# Recognizing a fungal ubiquitin-like domain with a helical minibinder

A proline sits in a loop just beyond the first strand of the target, its ring offering a small, rigid, nonpolar surface. The target is a ubiquitin-like domain-containing protein from Glomeromycetes, possibly a single domain of it, and the binder was an 84-residue minibinder.

Target sequence: MANITLKCLIIPSGQFNGLSQNNLTLIITLPRNGAVTTLQTAIQNQLGPPYNNIPLDIRQVYYPGSVDEKRMQPQALISAYFEGDPPTDLYHVVASPIPPPSY

Starting binder sequence: SNREEAKELLKDLKKAKKIVKEAYKILSPEAKQVANFLLKEIDEAIDKSEKAIKKNKEKDLKRVIAISKDALNVTAILLNAALQ

In silico complex, binder last:
């Protein structure tokens, strides 16, 4: 039970409004016992500058028939949200940029 | 005025919702996930806009104008991608 491969939809809102349409789907492979923060870092690294330091709101898209989006808790394990290997023909997570705090 | 702009964007959000719902019929399962996300985001923007228009406070109106513009742009980009 080493790795999981997740298909991620990147939402081109806010600070991501300059992302190319070709960069909105990411495929991320990481340990199933990794924290959600590891998933955030992997997504950020794949997006690259200038997007790689933008905090992410990551939500699970439930399979099959995704009736709800569920915000993934940063310190939780990825395996807490996914049993087995999710189907390759669907998105598994959605990542949105978190705006900077207002002062 | 910001209230009138919010009302116009609210009309646009409702139109976008209809467009996404019509496109839904011909989408792949993956694209239907995108459409489901868009419908939820549009509905949230509609709800916030209706509340801000009723309260008629400038800070709230400016916020929902930004939210509405962002939601419409995201819808255009993601729906276009889903239809390819």
């Amino acid at each position: 039970m080493a790795n999981i491969t997740l298909k991620c939809l990147i939402i081109p809102s806010g600070q991501f409004n300059g992302l190319s349409q070709n960069n909105l789907t990411l495929i991320i492979t990481l340990p199933r016992n990794g924290a959600v923060t590891t998933l955030q870092t992997a997504i950020q690294n794949q997006l690259g500058p200038p997007y790689n330091n933008i905090p992410l709101d990551i939500r699970q898209v439930y399979y099959p028939g995704s009736v709800d989006e569920k915000r993934m808790q940063p310190q939780a394990l990825i395996s807490a949200y996914f049993e087995g290997d999710p189907p390759t023909d669907l998105y598994h997570v959605v990542a949105s940029p978190i705006p900077p705090p207002s002062y | 005025s910001n209230r009138e702009e919010a009302k116009e964007l609210l009309k646009d959000l409702k139109k976008a919702k209809k467009i996404v719902k019509e496109a839904y019929k011909i989408l792949s399962p993956e694209a239907k996930q995108v459409a489901n996300f868009l419908l939820k985001e549009i509905d949230e923007a509609i709800d916030k806009s209706e509340k801000a228009i009723k309260k008629n406070k400038e800070k709230d109106l400016k916020r929902v104008i930004a939210i509405s513009k962002d939601a419409l742009n995201v819808t255009a980009i993601l729906l276009n991608a889903a239809l390819q």

That proline, Pro12, lay against the binder's third helix, while the second helix reached the target's Lys7, Ile11, Glu69, Tyr91 and Val94. All structures and binding outcomes here came from computation, and none was measured. Each candidate was made from the best design so far, called the baseline, and compared with it.

## The faces of the second and third helices

The predicted verdict on F37L was a major setback. In the second helix, the binder's Phe37 had rested against the target's Ile11, Glu69 and Val94, and with leucine there the complex could not be placed reliably. Leucine is also hydrophobic, but it probably lacked the reach and flat face needed to cover this patch.

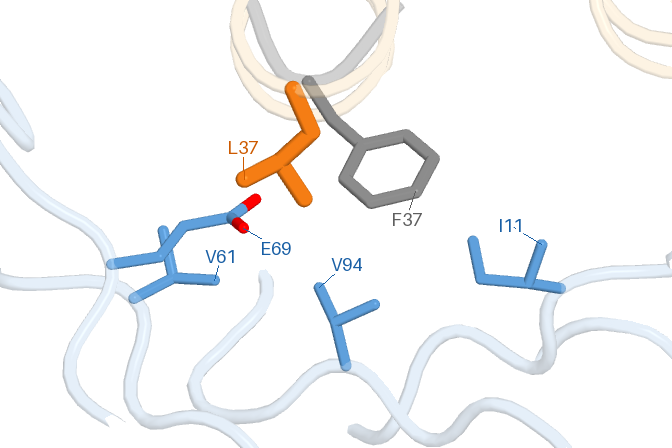
F37L on the baseline pose near the target's Ile11, Glu69 and Val94, with the old side chain gray, the new one orange and target residues blue. Each close-up shows one of several predicted models, with close polar atoms joined by dashes; the description keeps to bonds found in a majority of the models.

If Q33L, F37Y and A81S were made together, binding would probably be severely compromised. The binder's Gln33 had touched the target's Leu90 and Tyr91 and hydrogen-bonded to the Tyr91 backbone, while Ala81, in the third helix, had met the target's Gln21. No dependable arrangement emerged. A leucine side chain cannot make that hydrogen bond, but the three edits could not be judged separately.

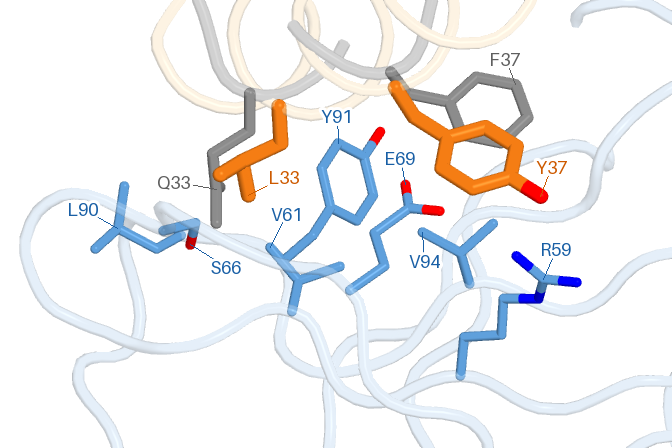
F37Y and Q33L on the baseline pose, near the target's Glu69, Leu90, Tyr91 and Val94.

Checked in silico, E30K with D70E and L78R looked like a steep downgrade, with no clear docking geometry. The binder's Glu30 had formed a salt bridge with the target's Lys7, Asp70 had hydrogen-bonded to the backbone of the target's Gly14, and Leu78 had leaned on Pro12. Reversing a charge, lengthening a hydrogen-bonding side chain and charging a nonpolar contact were all plausible causes.

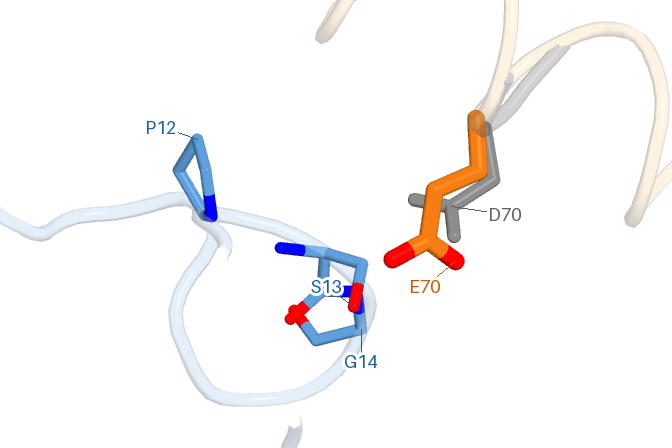
D70E on the baseline pose, beside the target's Pro12, Ser13 and Gly14.

With K40R in place, predicted binding was stronger than for the baseline. The binder's Lys40, in the second helix, had grazed the target's Val67, Asp68 and Glu69, and arginine only brushed Glu69. However, the binder shifted, bringing its Val34 against the target's Leu9 and its Leu78 against the target's Leu24. The benefit may have come from this seating more than from the arginine's own contact. K40R was carried forward.

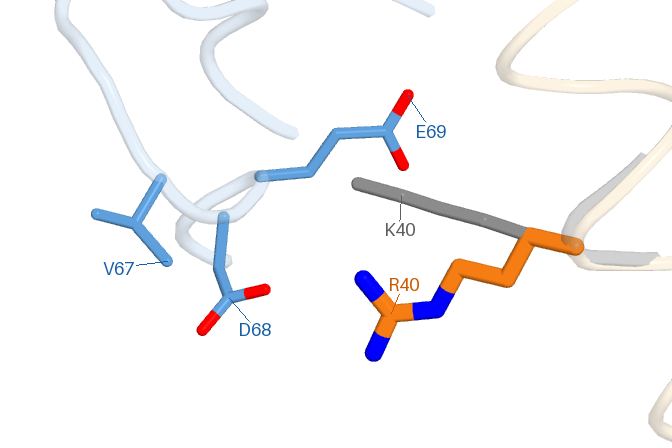
K40R beside the target's Val67, Asp68 and Glu69.

## The proline loop and the Tyr91 patch

The V74N variant was predicted to lose much of its affinity. In the third helix, the binder's Val74 had nestled against the target's Pro12 and Ser13, and the asparagine version found no credible fit. The residues are similar in size, so the likely problem was a polar amide pressed against a ring that offers it no hydrogen bond.

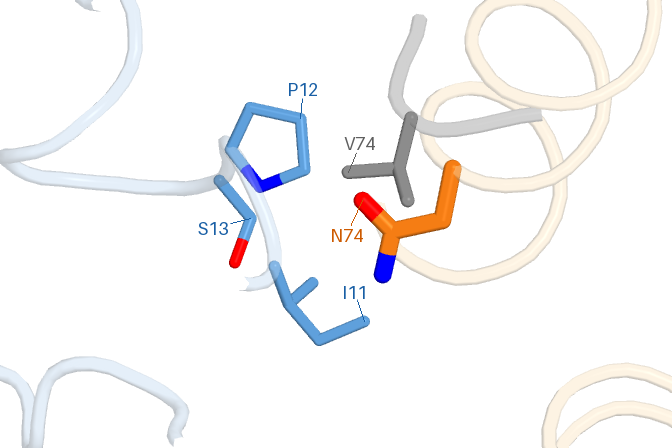
V74N beside the target's Ile11, Pro12 and Ser13.

When D70S, V74L and I77A were introduced, the modelled complex was far weaker and its geometry uncertain. All three positions faced the proline loop: the binder's Asp70 met the target's Ser13 and Gly14, Val74 met Pro12 and Ser13, and Ile77 met Pro12 and Leu24. Shortening two side chains and enlarging the one between them probably spoiled a close fit, though no single edit could be blamed.

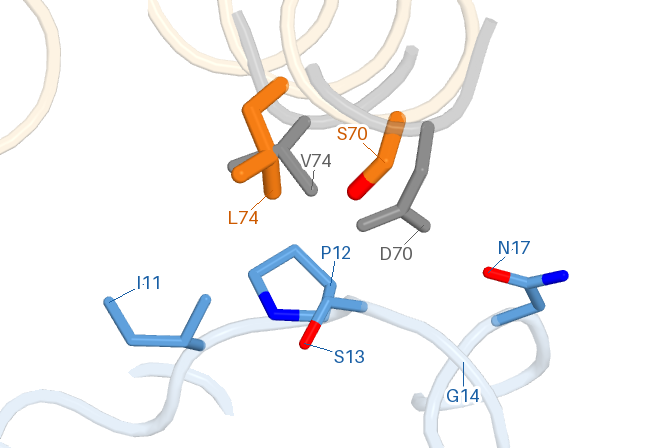
V74L and D70S on the baseline pose, along the target's Pro12, Ser13 and Gly14.

For Q33A, the prediction was a setback. The binder's Gln33 had lain against the target's Val61, Leu90 and Tyr91 while hydrogen-bonding to the Tyr91 backbone. Alanine could supply neither the reach nor the bond, and in the different orientation that resulted it merely skimmed the target's Gln21. Glutamine thus appeared to help fix the second helix in position.

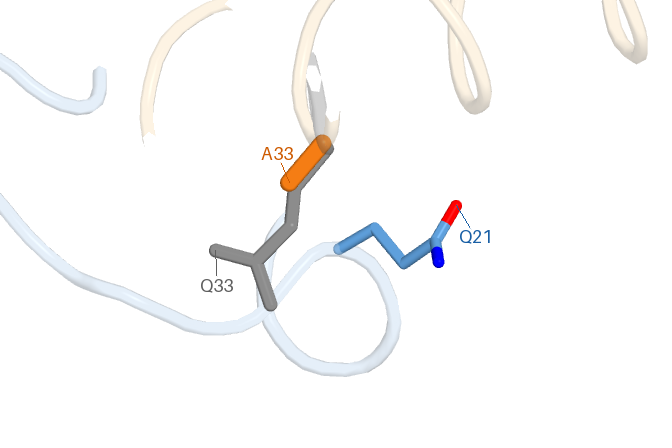
Q33A near the target's Gln21, with the old binder laid onto the candidate's pose.

Were V34L made, binding would probably be badly compromised. The binder's Val34, in the second helix, had fitted against the target's Leu9 and Tyr91. With leucine the binder docked differently, and this position only glanced off the target's Pro12 and Leu24. The original space apparently suited a compact, branched side chain and had little room for an extra carbon.

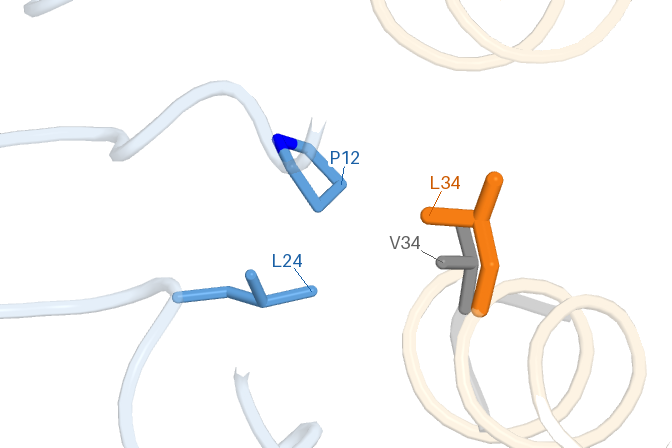
V34L near the target's Pro12 and Leu24, with the old binder laid onto the candidate's pose.

In silico, L78E looked like a serious downgrade. The binder's Leu78 had covered the target's Pro12 and Leu24, whereas glutamate left the binding mode unresolved. A carboxylate would have to shed water to sit there, and neither nonpolar neighbor could be expected to repay that cost.

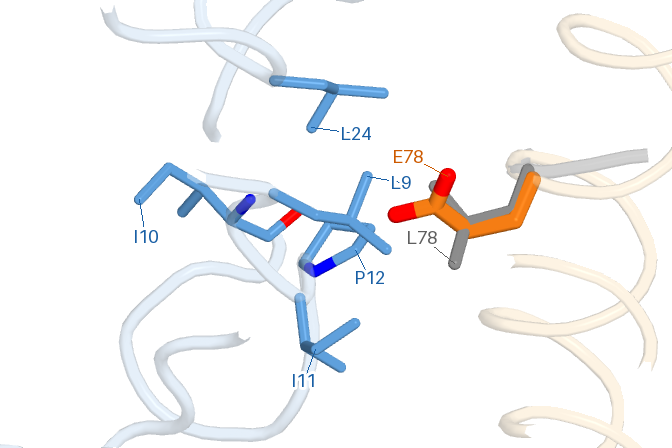
L78E near the target's Ile11, Pro12 and Leu24.

With L78D in place, computed binding was far weaker than for the baseline. Aspartate also yielded no trustworthy complex. That two acids of different lengths fared alike suggested that the trouble was charge, or lost hydrophobic surface, against the target's Pro12 and Leu24.

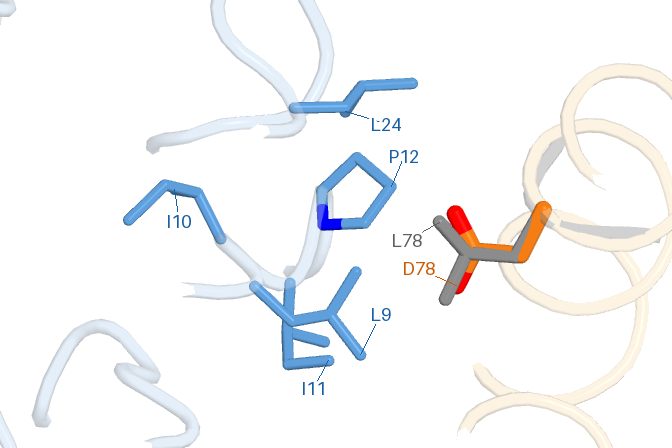
L78D on the baseline pose, near the target's Ile11, Pro12 and Leu24.

## Along the second helix

The F37Y variant was predicted to gain affinity. In the Arg40 baseline, the binder's Phe37 touched only the target's Ile11, whereas tyrosine reached Val94 as well. The hydroxyl made no identified hydrogen bond, so fuller coverage of these strand-side residues was the simplest explanation. The same edit had appeared earlier alongside Q33L and A81S, where its companions or the absence of Arg40 may have masked its value. F37Y joined the baseline.

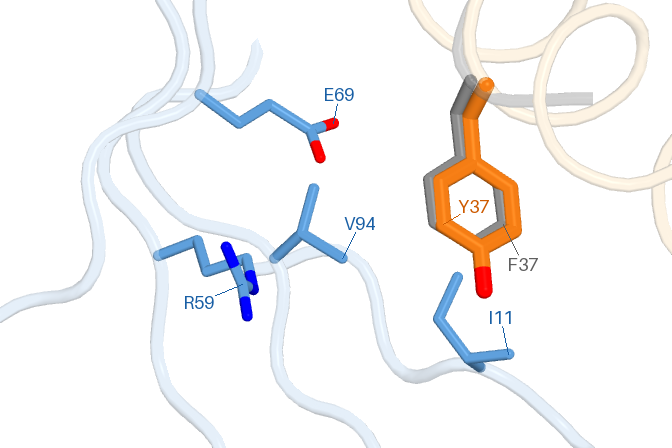
F37Y among the target's Ile11, Arg59, Glu69 and Val94.

When E30M was introduced, the predicted complex was essentially no different in strength. The binder's Glu30 had paired with the target's Lys7 and touched Tyr91. Methionine gave up the salt bridge but lay along Lys7, Leu90 and Tyr91, so nonpolar contact seemed to compensate for the lost ion pair. The baseline kept its glutamate.

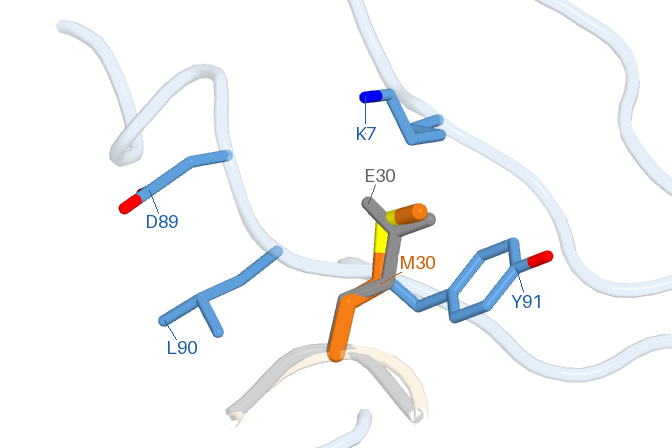
E30M beside the target's Lys7, Asp89, Leu90 and Tyr91.

The computed result for V34L, R40V and L78Q together was a large setback, and the binder had no well-defined position. In the baseline, the binder's Arg40 by now formed a salt bridge with the target's Glu69, which valine could not replace. Glutamine put a polar group where Leu78 had met the target's Pro12 and Leu24, and V34L had already fared badly alone. Their separate shares remained unknown.

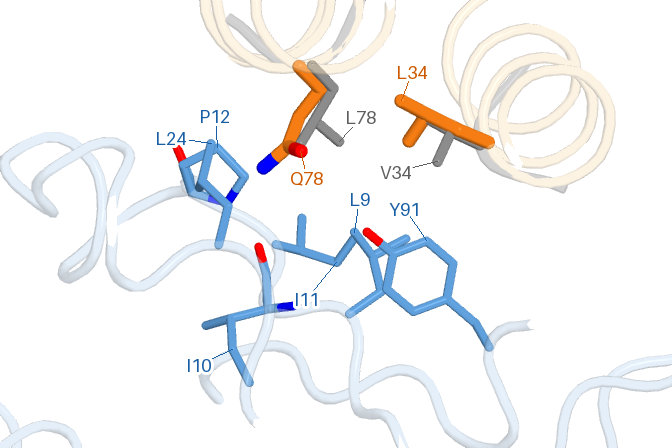
L78Q and V34L on the baseline pose, near the target's Leu9, Pro12, Leu24 and Tyr91.

If R40K were made, binding would probably suffer heavily. Lysine kept the salt bridge to the target's Glu69 but came close to the target's positively charged Arg59. The binder's Val34 also lost the target's Leu9, and its Leu78 lost Leu24, the very contacts that had arrived with arginine. Positive charge alone was evidently insufficient: arginine seemed to support the seating of both helices. Arg40 stayed.

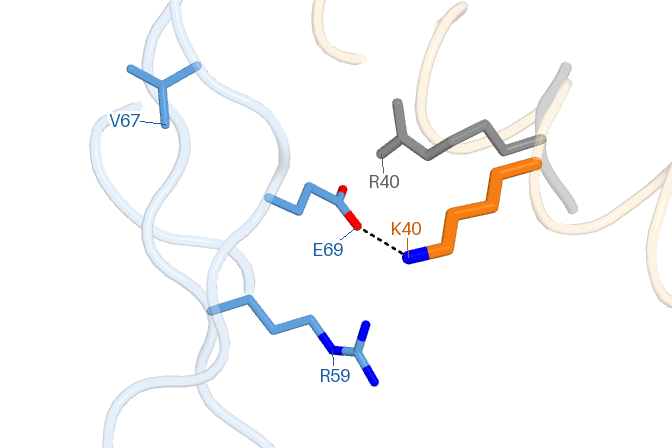
R40K among the target's Arg59, Val67 and Glu69.

Checked in silico, S28N, E30M and A31G together looked like an upgrade. The binder's Met30 traded the glutamate's salt bridge for contact with the target's Lys7, Asp89, Leu90 and Tyr91. Binder positions 28, in a loop, and 31, in the second helix, had no persistent target contact before or after. Since E30M alone had been neutral, the other edits may have adjusted the start of the helix, but the contacts did not establish why the combination helped. All three were carried forward.

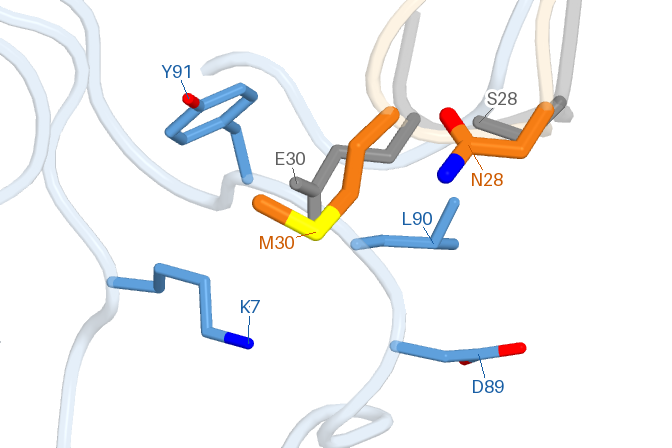
E30M and S28N, with the target's Lys7, Asp89, Leu90 and Tyr91.

## The rim and the core of the interface

With N73P in place, predicted binding was about the same as for the baseline. The binder's Asn73, in the third helix, had only brushed the target's Pro12 and Asn17, and proline made no lasting contact. Elsewhere, the binder's Gln33 reached the target's Tyr63, and its Gln84 hydrogen-bonded to the target's Gln21. Proline usually strains a helix, so the tolerance was surprising, but the edit was not kept.

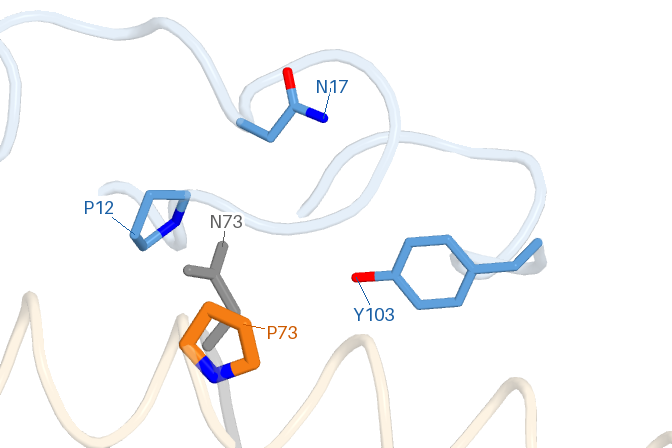
N73P with the target's Pro12, Asn17 and Tyr103.

The Y37F variant was expected to lose a great deal of affinity. The binder's Tyr37 had covered the target's Ile11 and Val94, but phenylalanine ended up against the target's Leu24 in a different docking arrangement. Earlier baselines had accommodated phenylalanine, so the hydroxyl's importance seemed to depend on the surrounding sequence. The contacts did not explain so large a response.

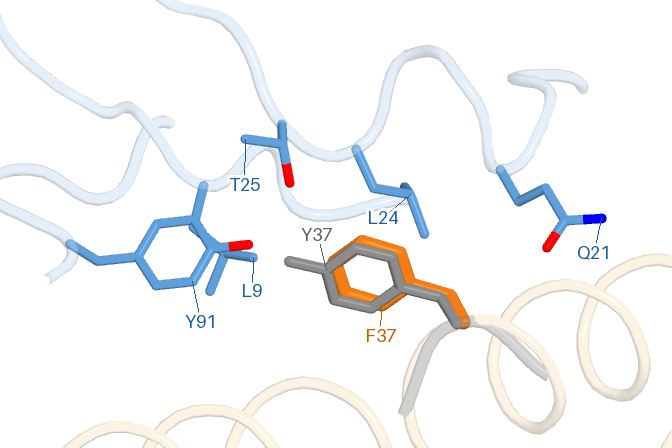
Y37F near the target's Leu9, Gln21 and Leu24, with the old binder laid onto the candidate's pose.

When Y37D was introduced, the modelled complex was much weaker and could not be placed with any certainty. Aspartate removed the ring that had covered the target's Ile11 and Val94 and probably put a negative charge near the target's Glu69. Together with the leucine result, this pointed to a need for a large aromatic side chain.

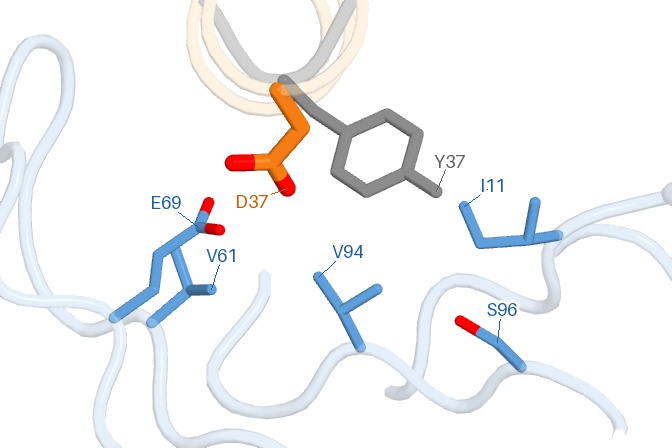
Y37D on the baseline pose, near the target's Ile11, Glu69 and Val94.

For R40E, D70N and V74I combined, the prediction was a severe setback. The binder's Glu40 had no sustained contact where arginine had paired with the target's Glu69, as might be expected of like charges. The binder docked differently, and positions 70 and 74 left the proline loop: Asn70 hydrogen-bonded to the backbones of the target's Val61 and Tyr91 and touched Leu90, while Ile74 met Val61 and Tyr91. These new contacts did not make up for the change, and no one edit was isolated.

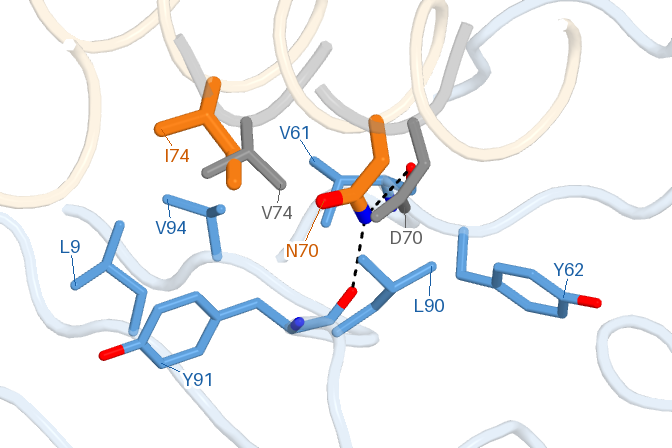
D70N and V74I near the target's Val61, Leu90 and Tyr91, with the old binder laid onto the candidate's pose.

## What the site asked of a binder

The best design carried S28N, E30M, A31G, F37Y and K40R. It was predicted to bind far better than the starting design, with a confidently modelled interface.

Final binder sequence: SNREEAKELLKDLKKAKKIVKEAYKILNPMGKQVANYLLREIDEAIDKSEKAIKKNKEKDLKRVIAISKDALNVTAILLNAALQ

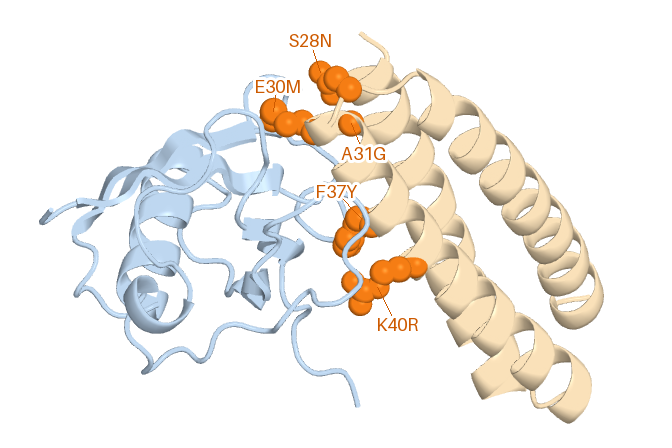
The whole final complex, with the target pale blue, the binder pale orange and side chains that differ from the start as orange spheres.

On the binder's second helix, the predictions favored tyrosine at 37 over the target's Ile11 and Val94, arginine at 40 opposite Glu69, a compact valine at 34 against Leu9 and Tyr91, and glutamine at 33 bonded to the Tyr91 backbone. Position 30 accepted glutamate or methionine beside the target's Lys7, with methionine coming out ahead only in company with Asn28 and Gly31.

On the third helix, they favored keeping the nonpolar Val74, Ile77 and Leu78 around the target's Pro12, with Asp70 bonded to the backbone of the target's Gly14, although positions 70 and 77 were never edited alone. They disfavored polar or charged groups against the proline, extra bulk at 34, trimming 33, nonaromatic residues at 37, and even the conservative exchange of Arg40 for lysine.